Researcher: The target is a YbjN domain-containing protein from Cyanophyceae.

Target sequence: MVYSEPLIDRSPEGFPGLMEEPPRYVEVVSAVVSSLKEDAAYENHEQGHTWKFTYGSVEVFVHLSGESPEDTLLVWSPVLSLPVAEPAKLMQKLLEKNWSETLEARFCIWNNQVVLNHHRTLEGLSAGEISRAITLVASLADEYDEQLQAEFPKA

Starting minibinder: SLMEEFIKFLKDFLSKMGRDYDEFIKIYLNSKGTENGEIYIAILKDIYEVFLELRKRKKEKKEQ

The two are predicted to dock like this:
Amino acid sequence: MVYSEPLIDRSPEGFPGLMEEPPRYVEVVSAVVSSLKEDAAYENHEQGHTWKFTYGSVEVFVHLSGESPEDTLLVWSPVLSLPVAEPAKLMQKLLEKNWSETLEARFCIWNNQVVLNHHRTLEGLSAGEISRAITLVASLADEYDEQLQAEFPKA
Amino acid sequence: SLMEEFIKFLKDFLSKMGRDYDEFIKIYLNSKGTENGEIYIAILKDIYEVFLELRKRKKEKKEQ
């Protein structure tokens, strides 16, 4: 079978120069990611597009589920693996930080990990909003990963 | 100054991205007026806005 696995696109061109049609969301996200991270990994799969890159001590994932306004952008980064010795204390602390410290990002639990994520629909999404989501999630995840790992040792 | 704090934040951010600061700024300056330059302008603006918000949150956290 010939799978059309997408090539990693590290083109220095970024945003296309052909402007008679608006670019697709995948092109906008790719332009932002490539402007920030030269060697980000990219995969096109049945559930959409994923970019992955290292930022400081964490990995950051960007997922685009489609091209319609009701599809979604998800930017996320794992910061702590579960289980931990004092899970009730961890959960309370994460909920408190979600109120006061994470702006439009949030701590969540997924796949036995604490993750920091930003999740929204595509309607009205701009290159600037993509850049903001990446910057925020990456910066917060890198700030908190070592702090949470030191405070909440494995069970 | 605020600008000095921002430049420090930006250099740290780009370093963690594995992106060379001087190259990034050079591309930004050389691309003004092109569509590629508009992406870089948007990126810089949003990095600055996030810097301001995180700086504000850290000040509020310290006072608690």
């Amino acid at each position: 079978m010939v799978y059309s696995e997408p090539l990693i696109d590290r083109s220095p061109e970024g945003f296309p120069g052909l402007m008679e049609e608006p670019p697709r969301y995948v092109e906008v996200v790719s332009a932002v990611v490539s402007s920030l991270k030269e060697d980000a990994a990219y995969e096109n799969h049945e559930q959409g597009h994923t970019w992955k890159f290292t930022y400081g001590s964490v990995e950051v994932f960007v997922h685009l589920s489609g091209e319609s306004p009701e599809d979604t952008l998800l930017v996320w980064s794992p910061v702590l693996s579960l289980p931990v010795a004092e899970p009730a204390k961890l959960m309370q602390k994460l909920l408190e930080k979600n109120w006061s410290e994470t702006l439009e990002a949030r701590f969540c639990i997924w796949n036995n990990q604490v993750v920091l994520n930003h999740h929204r629909t595509l309607e009205g999404l701009s290159a600037g909003e993509i850049s903001r989501a990446i910057t925020l999630v990456a910066s917060l995840a890198d700030e908190y990963d070592e702090q949470l790992q030191a405070e909440f040792p494995k069970a | 100054s605020l600008m000095e704090e921002f430049i420090k934040f930006l250099k740290d951010f780009l370093s963690k991205m594995g992106r060379d600061y001087d190259e990034f700024i050079k591309i930004y300056l050389n691309s003004k007026g092109t569509e590629n330059g508009e992406i870089y302008i948007a990126i810089l603006k949003d990095i600055y806005e996030v810097f301001l918000e995180l700086r504000k949150r850290k000040k509020e956290k310290k006072e608690q």

Every structure and change in binding discussed here comes from computation, not measurement.

The first step changes binder arginine 19 to isoleucine and lysine 61 to arginine. What happens?

Modeller: Arg19, in a loop, hydrogen-bonds to the target's Ser35 backbone, while Lys61, in helix 3, forms a salt bridge with target Glu101. The variant is a far poorer predicted binder. Arg61 keeps the bridge, but Ile19 trades the hydrogen bond for contact with target Leu36, and binder Lys16 loses its backbone bond to target Gly56. Those lost bonds may explain the drop.

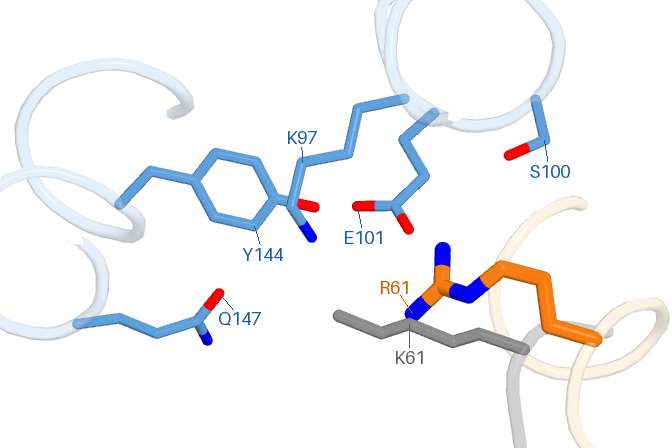
Lysine 61 to arginine near target Lys97 and Glu101, with the old side chain gray, the new one orange and target residues blue. The close-ups each come from a single predicted structure, whose polar contacts are dashed; the text counts only contacts that most of the models share.

Researcher: What about isoleucine 47 to tyrosine, in helix 3?

Modeller: Ile47 only grazes target Leu36 and Thr135. The calculation strongly disfavors the edit. Tyrosine cannot be placed reliably, so lack of room for its ring is only a guess.

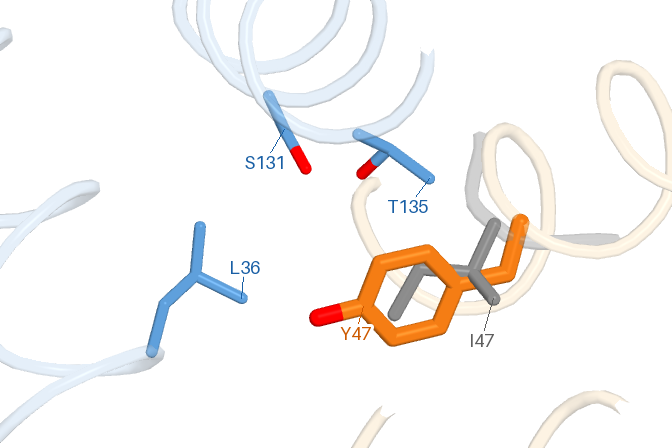
Isoleucine 47 to tyrosine near target Leu36 and Thr135.

Researcher: And lysine 61 to asparagine?

Modeller: Lys61 pairs with target Glu101 but also sits near the like-charged target Lys97. Replacing it is predicted to be harmless. Asn61 makes no lasting contact, while binder Arg57 gains bonds to target Glu143 and Tyr144, perhaps compensating. The starting design remains the current lead.

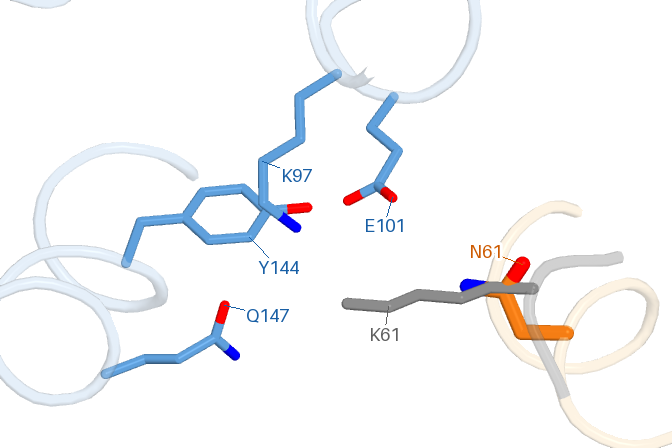
Lysine 61 to asparagine near target Lys97 and Glu101.

Researcher: How does tyrosine 40 to glycine fare?

Modeller: Tyr40, in helix 3, rests against target Ser35. This edit is predicted to destabilize the complex. Glycine gives up that contact, and its flexibility may also loosen the helix.

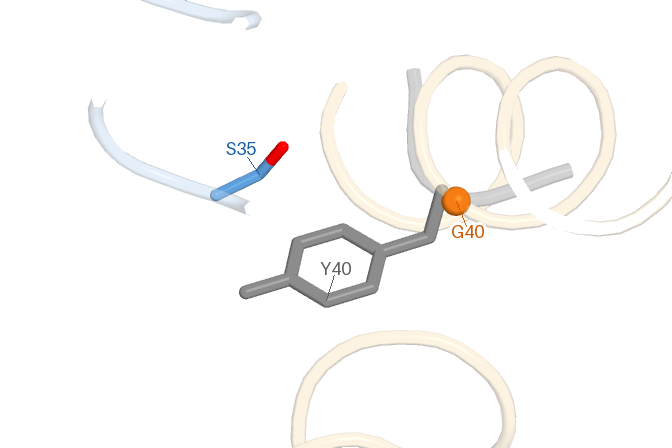
Tyrosine 40 to glycine near target Ser35.

Researcher: What of isoleucine 47 to asparagine with arginine 57 to methionine?

Modeller: Ile47 brushes target Leu36 and Thr135, and Arg57, further along helix 3, lies against target Leu103. The result is a better predicted binder and becomes the current lead. Asn47 just reaches Thr135, Met57 meets both Glu101 and Leu103 of the target, and binder Ile39 gains contact with target Ala31 and Val32. Methionine's nonpolar chain plausibly suits the leucine, though either edit could be responsible.

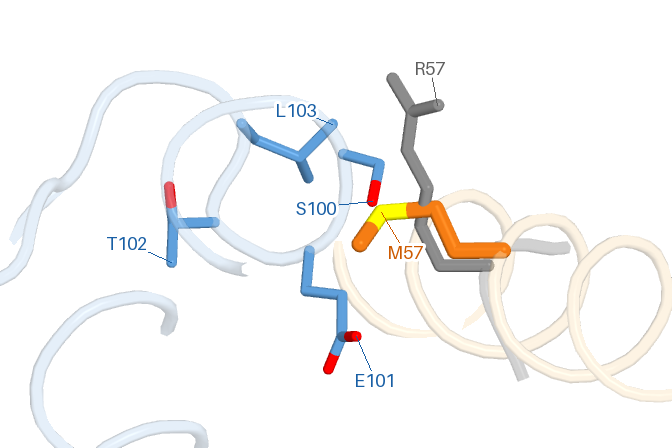
Arginine 57 to methionine near target Glu101 and Leu103.

Researcher: Next, arginine 19 to lysine and alanine 42 to arginine?

Modeller: Arg19 now touches target Leu36 as well as Ser35, and Ala42, in helix 3, skims target Gly128 and Ser131. Together the edits are predicted to be harmful. Lys19 keeps its predecessor's contacts and Arg42 lies across target Ala127, Gly128 and Ser131, but binder Lys16 and Met17 lose backbone hydrogen bonds to target Gly56 and Lys37. That loss may outweigh the added packing.

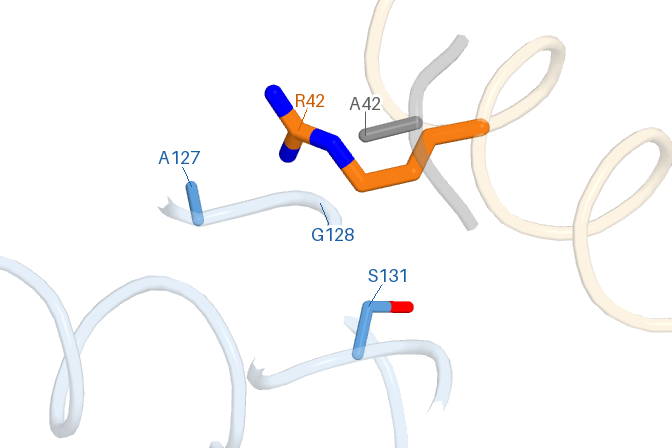
Alanine 42 to arginine near target Ala127, Gly128 and Ser131.

Researcher: And isoleucine 41 to glutamate with glutamate 53 to aspartate?

Modeller: Both lie in helix 3, where Ile41 has no consistent target contact and Glu53 touches target Leu103. The calculation favors the pair, so both join the current lead. Asp53 keeps that contact and forms a salt bridge with target Arg132, while binder Leu54 settles against target Leu140. The shorter acid may fit better, but Glu41, though off the interface, could also contribute.

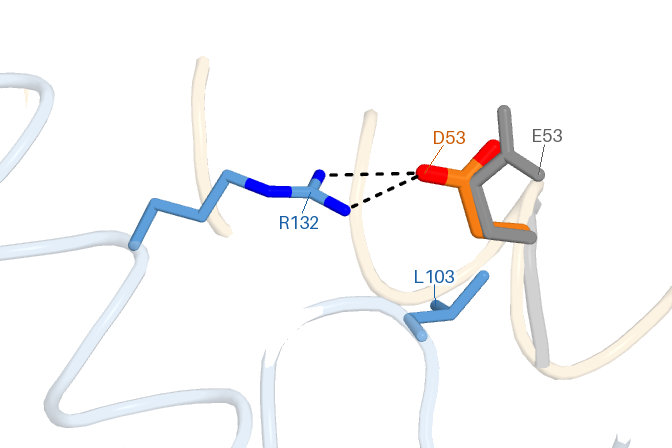
Glutamate 53 to aspartate near target Leu103 and Arg132.

Researcher: What does glutamate 35 to leucine do?

Modeller: Glu35, early in helix 3, has no stable partner on the target. The edit is predicted to be neutral and is not kept. Leucine finds no partner either, which probably explains it.

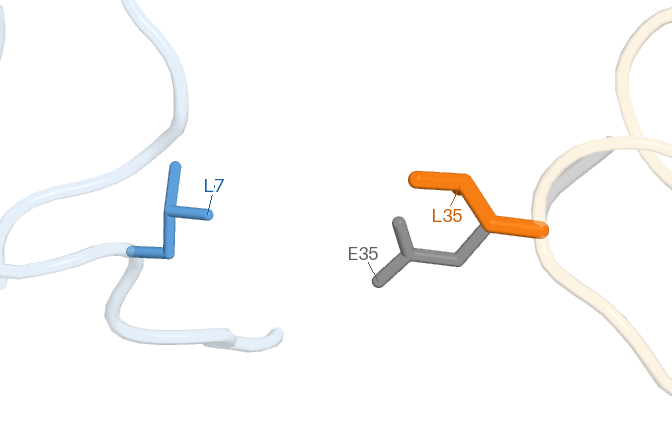
Glutamate 35 to leucine, shown with target Leu7.

Researcher: How about phenylalanine 13 to glutamate and aspartate 53 to isoleucine?

Modeller: Phe13, in helix 1, nestles among target Leu36, Tyr55 and Thr135, while Asp53 meets target Leu103 and Arg132. This step is predicted to destabilize the complex greatly. Glu13 hydrogen-bonds to target Tyr55 and Ser139 but abandons Leu36 and Thr135, and Ile53 loses the salt bridge. A charge in that largely nonpolar site is probably costly, although the two edits are not separated.

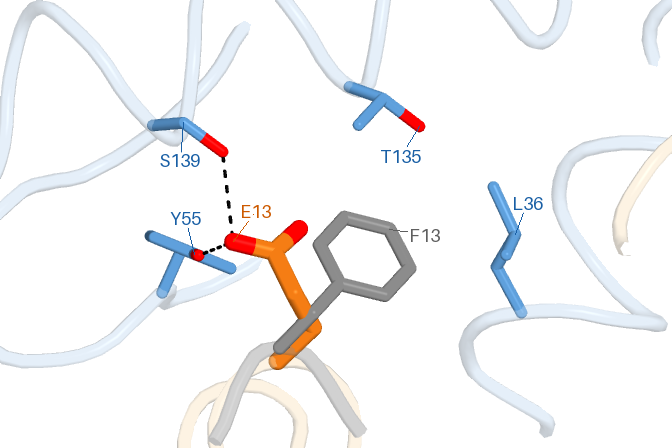
Phenylalanine 13 to glutamate near target Leu36, Tyr55, Thr135 and Ser139.

Researcher: And isoleucine 39 to valine?

Modeller: Ile39, in helix 3, leans on target Ala31 and Val32. The calculation shows no real preference, so isoleucine stays. Valine reaches both residues, suggesting the extra carbon is dispensable.

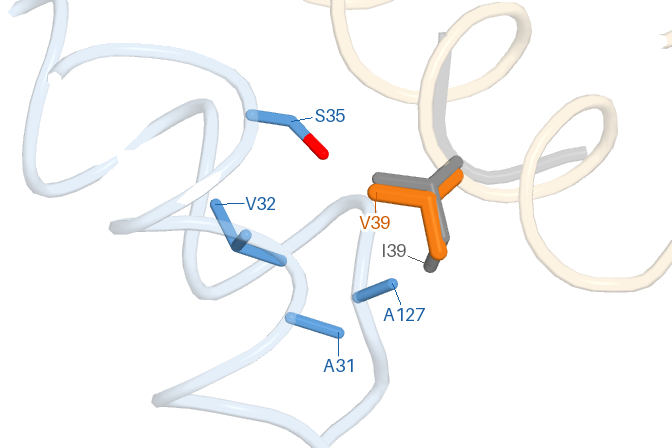
Isoleucine 39 to valine near target Ala31 and Val32.

Researcher: What about methionine 17 to phenylalanine?

Modeller: Met17, in helix 1, sits against target Leu36, Phe53 and Tyr55, with a backbone hydrogen bond to target Lys37. The swap is predicted to be harmless but is not carried forward. Phe17 preserves all this and adds packing against Lys37, so either large hydrophobic side chain seems to serve.

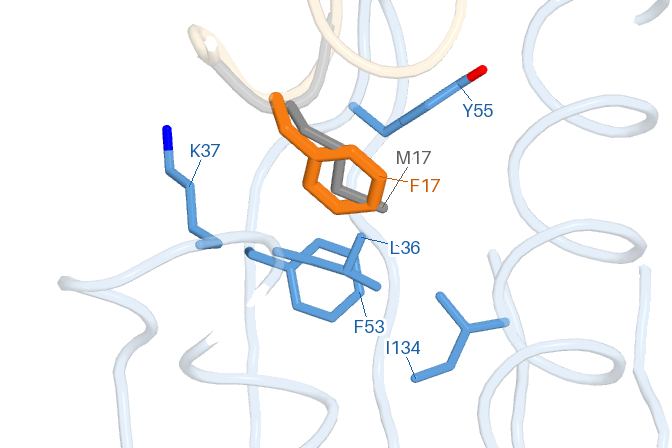
Methionine 17 to phenylalanine near target Leu36, Lys37, Phe53 and Tyr55.

Researcher: Next, phenylalanine 9 to serine with alanine 42 to asparagine?

Modeller: Phe9, in helix 1, lightly touches target Ser139, as Ala42 does target Gly128 and Ser131. This gives a poorer predicted binder. Ser9 loses touch with the target, while Asn42 rests on Gly128. These small contact changes do not explain the decline.

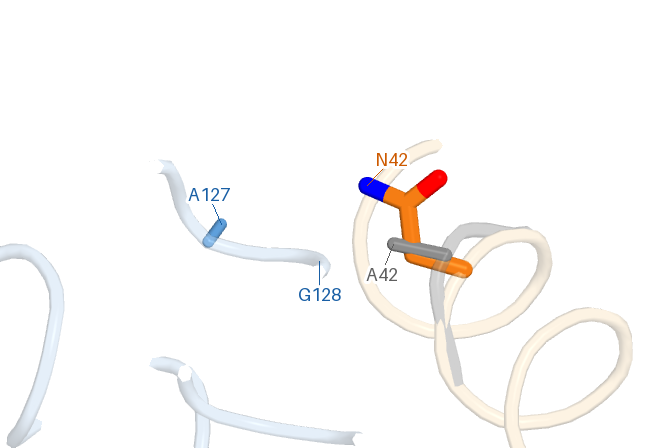
Alanine 42 to asparagine near target Ala127 and Gly128.

Researcher: How does aspartate 46 to glutamate fare?

Modeller: Asp46, midway along helix 3, contacts target Gly128 and Arg132. The edit is predicted to be helpful and enters the current lead. Glu46 also reaches target Ser131, and binder Ala42 meets target Ala127. The extra methylene probably lets the acid cover more of this target helix.

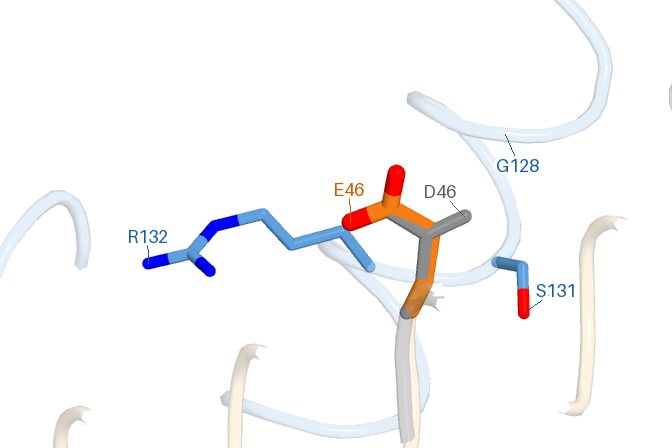
Aspartate 46 to glutamate near target Gly128, Ser131 and Arg132.

Researcher: And lysine 16 to glutamine with alanine 42 to threonine?

Modeller: Lys16, in helix 1, lies along target Tyr55, bonds backbone to backbone with target Gly56 and pairs with target Asp142. Ala42 touches target Ala127. The step is neither favored nor disfavored, leaving the current lead unchanged. Thr42 keeps its contact, and Gln16 exchanges the salt bridge for another hydrogen bond to Gly56, possibly an even trade.

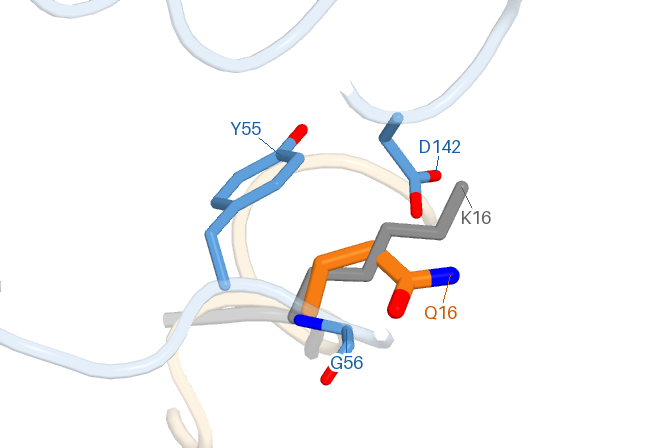
Lysine 16 to glutamine near target Tyr55, Gly56 and Asp142.

Researcher: What of valine 50 to glutamine and aspartate 53 to glutamine?

Modeller: Val50, in helix 3, fits against target Arg132, Thr135 and Leu136, and Asp53 pairs with that arginine. These edits are predicted to be very harmful. Gln50 hydrogen-bonds to the Leu136 backbone but leaves Arg132, and Gln53 replaces the salt bridge with a hydrogen bond. Binder Lys58 also loses its bridge to target Glu143. A longer, polar side chain may fit poorly at 50, though that edit is not tested alone.

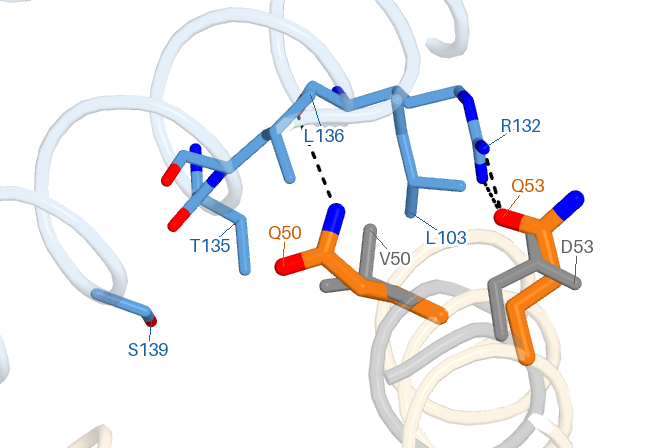
Valine 50 to glutamine and aspartate 53 to glutamine near target Leu103, Arg132, Thr135 and Leu136.

Researcher: How about isoleucine 39 to valine with aspartate 53 to arginine?

Modeller: Ile39 contacts target Ala31 and Val32, and Asp53 bridges to target Arg132. The variant is about as good a predicted binder and is not adopted. Val39 holds both contacts. Arg53 sits near the like-charged Arg132 but touches target Leu103 and pairs with target Glu104, which may offset the lost bridge.

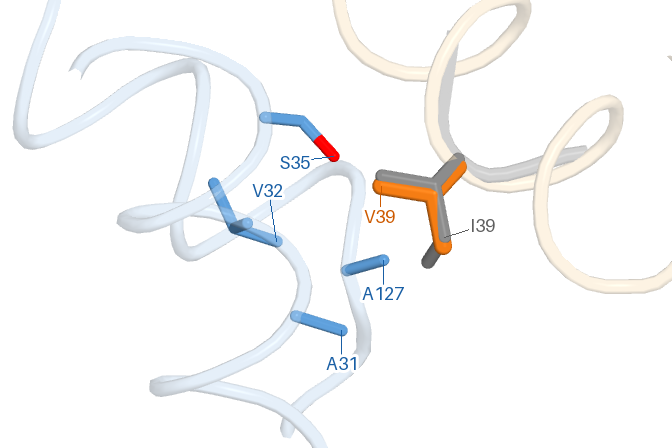
Isoleucine 39 to valine beside target Ala31 and Val32.

Researcher: Which design is best overall?

Modeller: The current lead, a far better predicted binder than the start. It carries isoleucine 41 to glutamate, aspartate 46 to glutamate, isoleucine 47 to asparagine, glutamate 53 to aspartate and arginine 57 to methionine.

Final sequence: SLMEEFIKFLKDFLSKMGRDYDEFIKIYLNSKGTENGEIYEAILKENYEVFLDLRKMKKEKKEQ

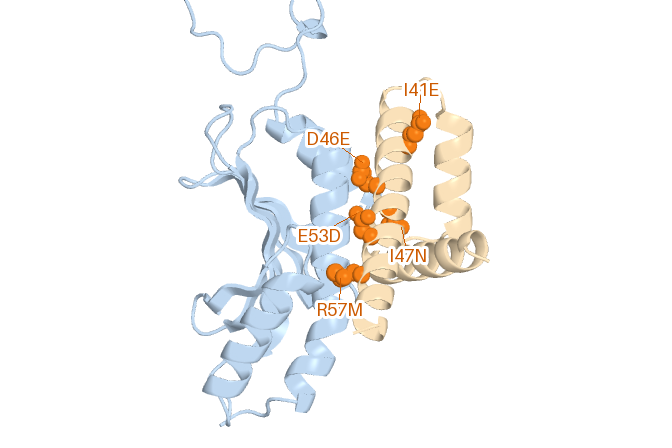
The final complex, with the target pale blue, the binder pale orange and side chains that differ from the start as orange spheres.

Researcher: What does this target want from a binder?

Modeller: The predictions favor large hydrophobic side chains at binder positions 13 and 17, against target Leu36 and Tyr55, with hydrogen bonds from positions 16, 17 and 19 intact. Along helix 3, they favor isoleucine or valine at 39, Tyr40 against target Ser35, Val50 against target Leu136, and glutamate over aspartate at 46. Met57 beside target Leu103 and Asp53 beside target Arg132 each belong to a favored pair of edits, though arginine also appears acceptable at 53. Binder positions 35 and 61 tolerate leucine and asparagine, respectively.

The calculations argue against tyrosine at 47 and glycine at 40. Less certainly, because the edits come in pairs, they also disfavor a charge at 13, glutamine at 50 and replacing Arg19. New hydrogen bonds or extra contacts alone do not ensure a better predicted binder.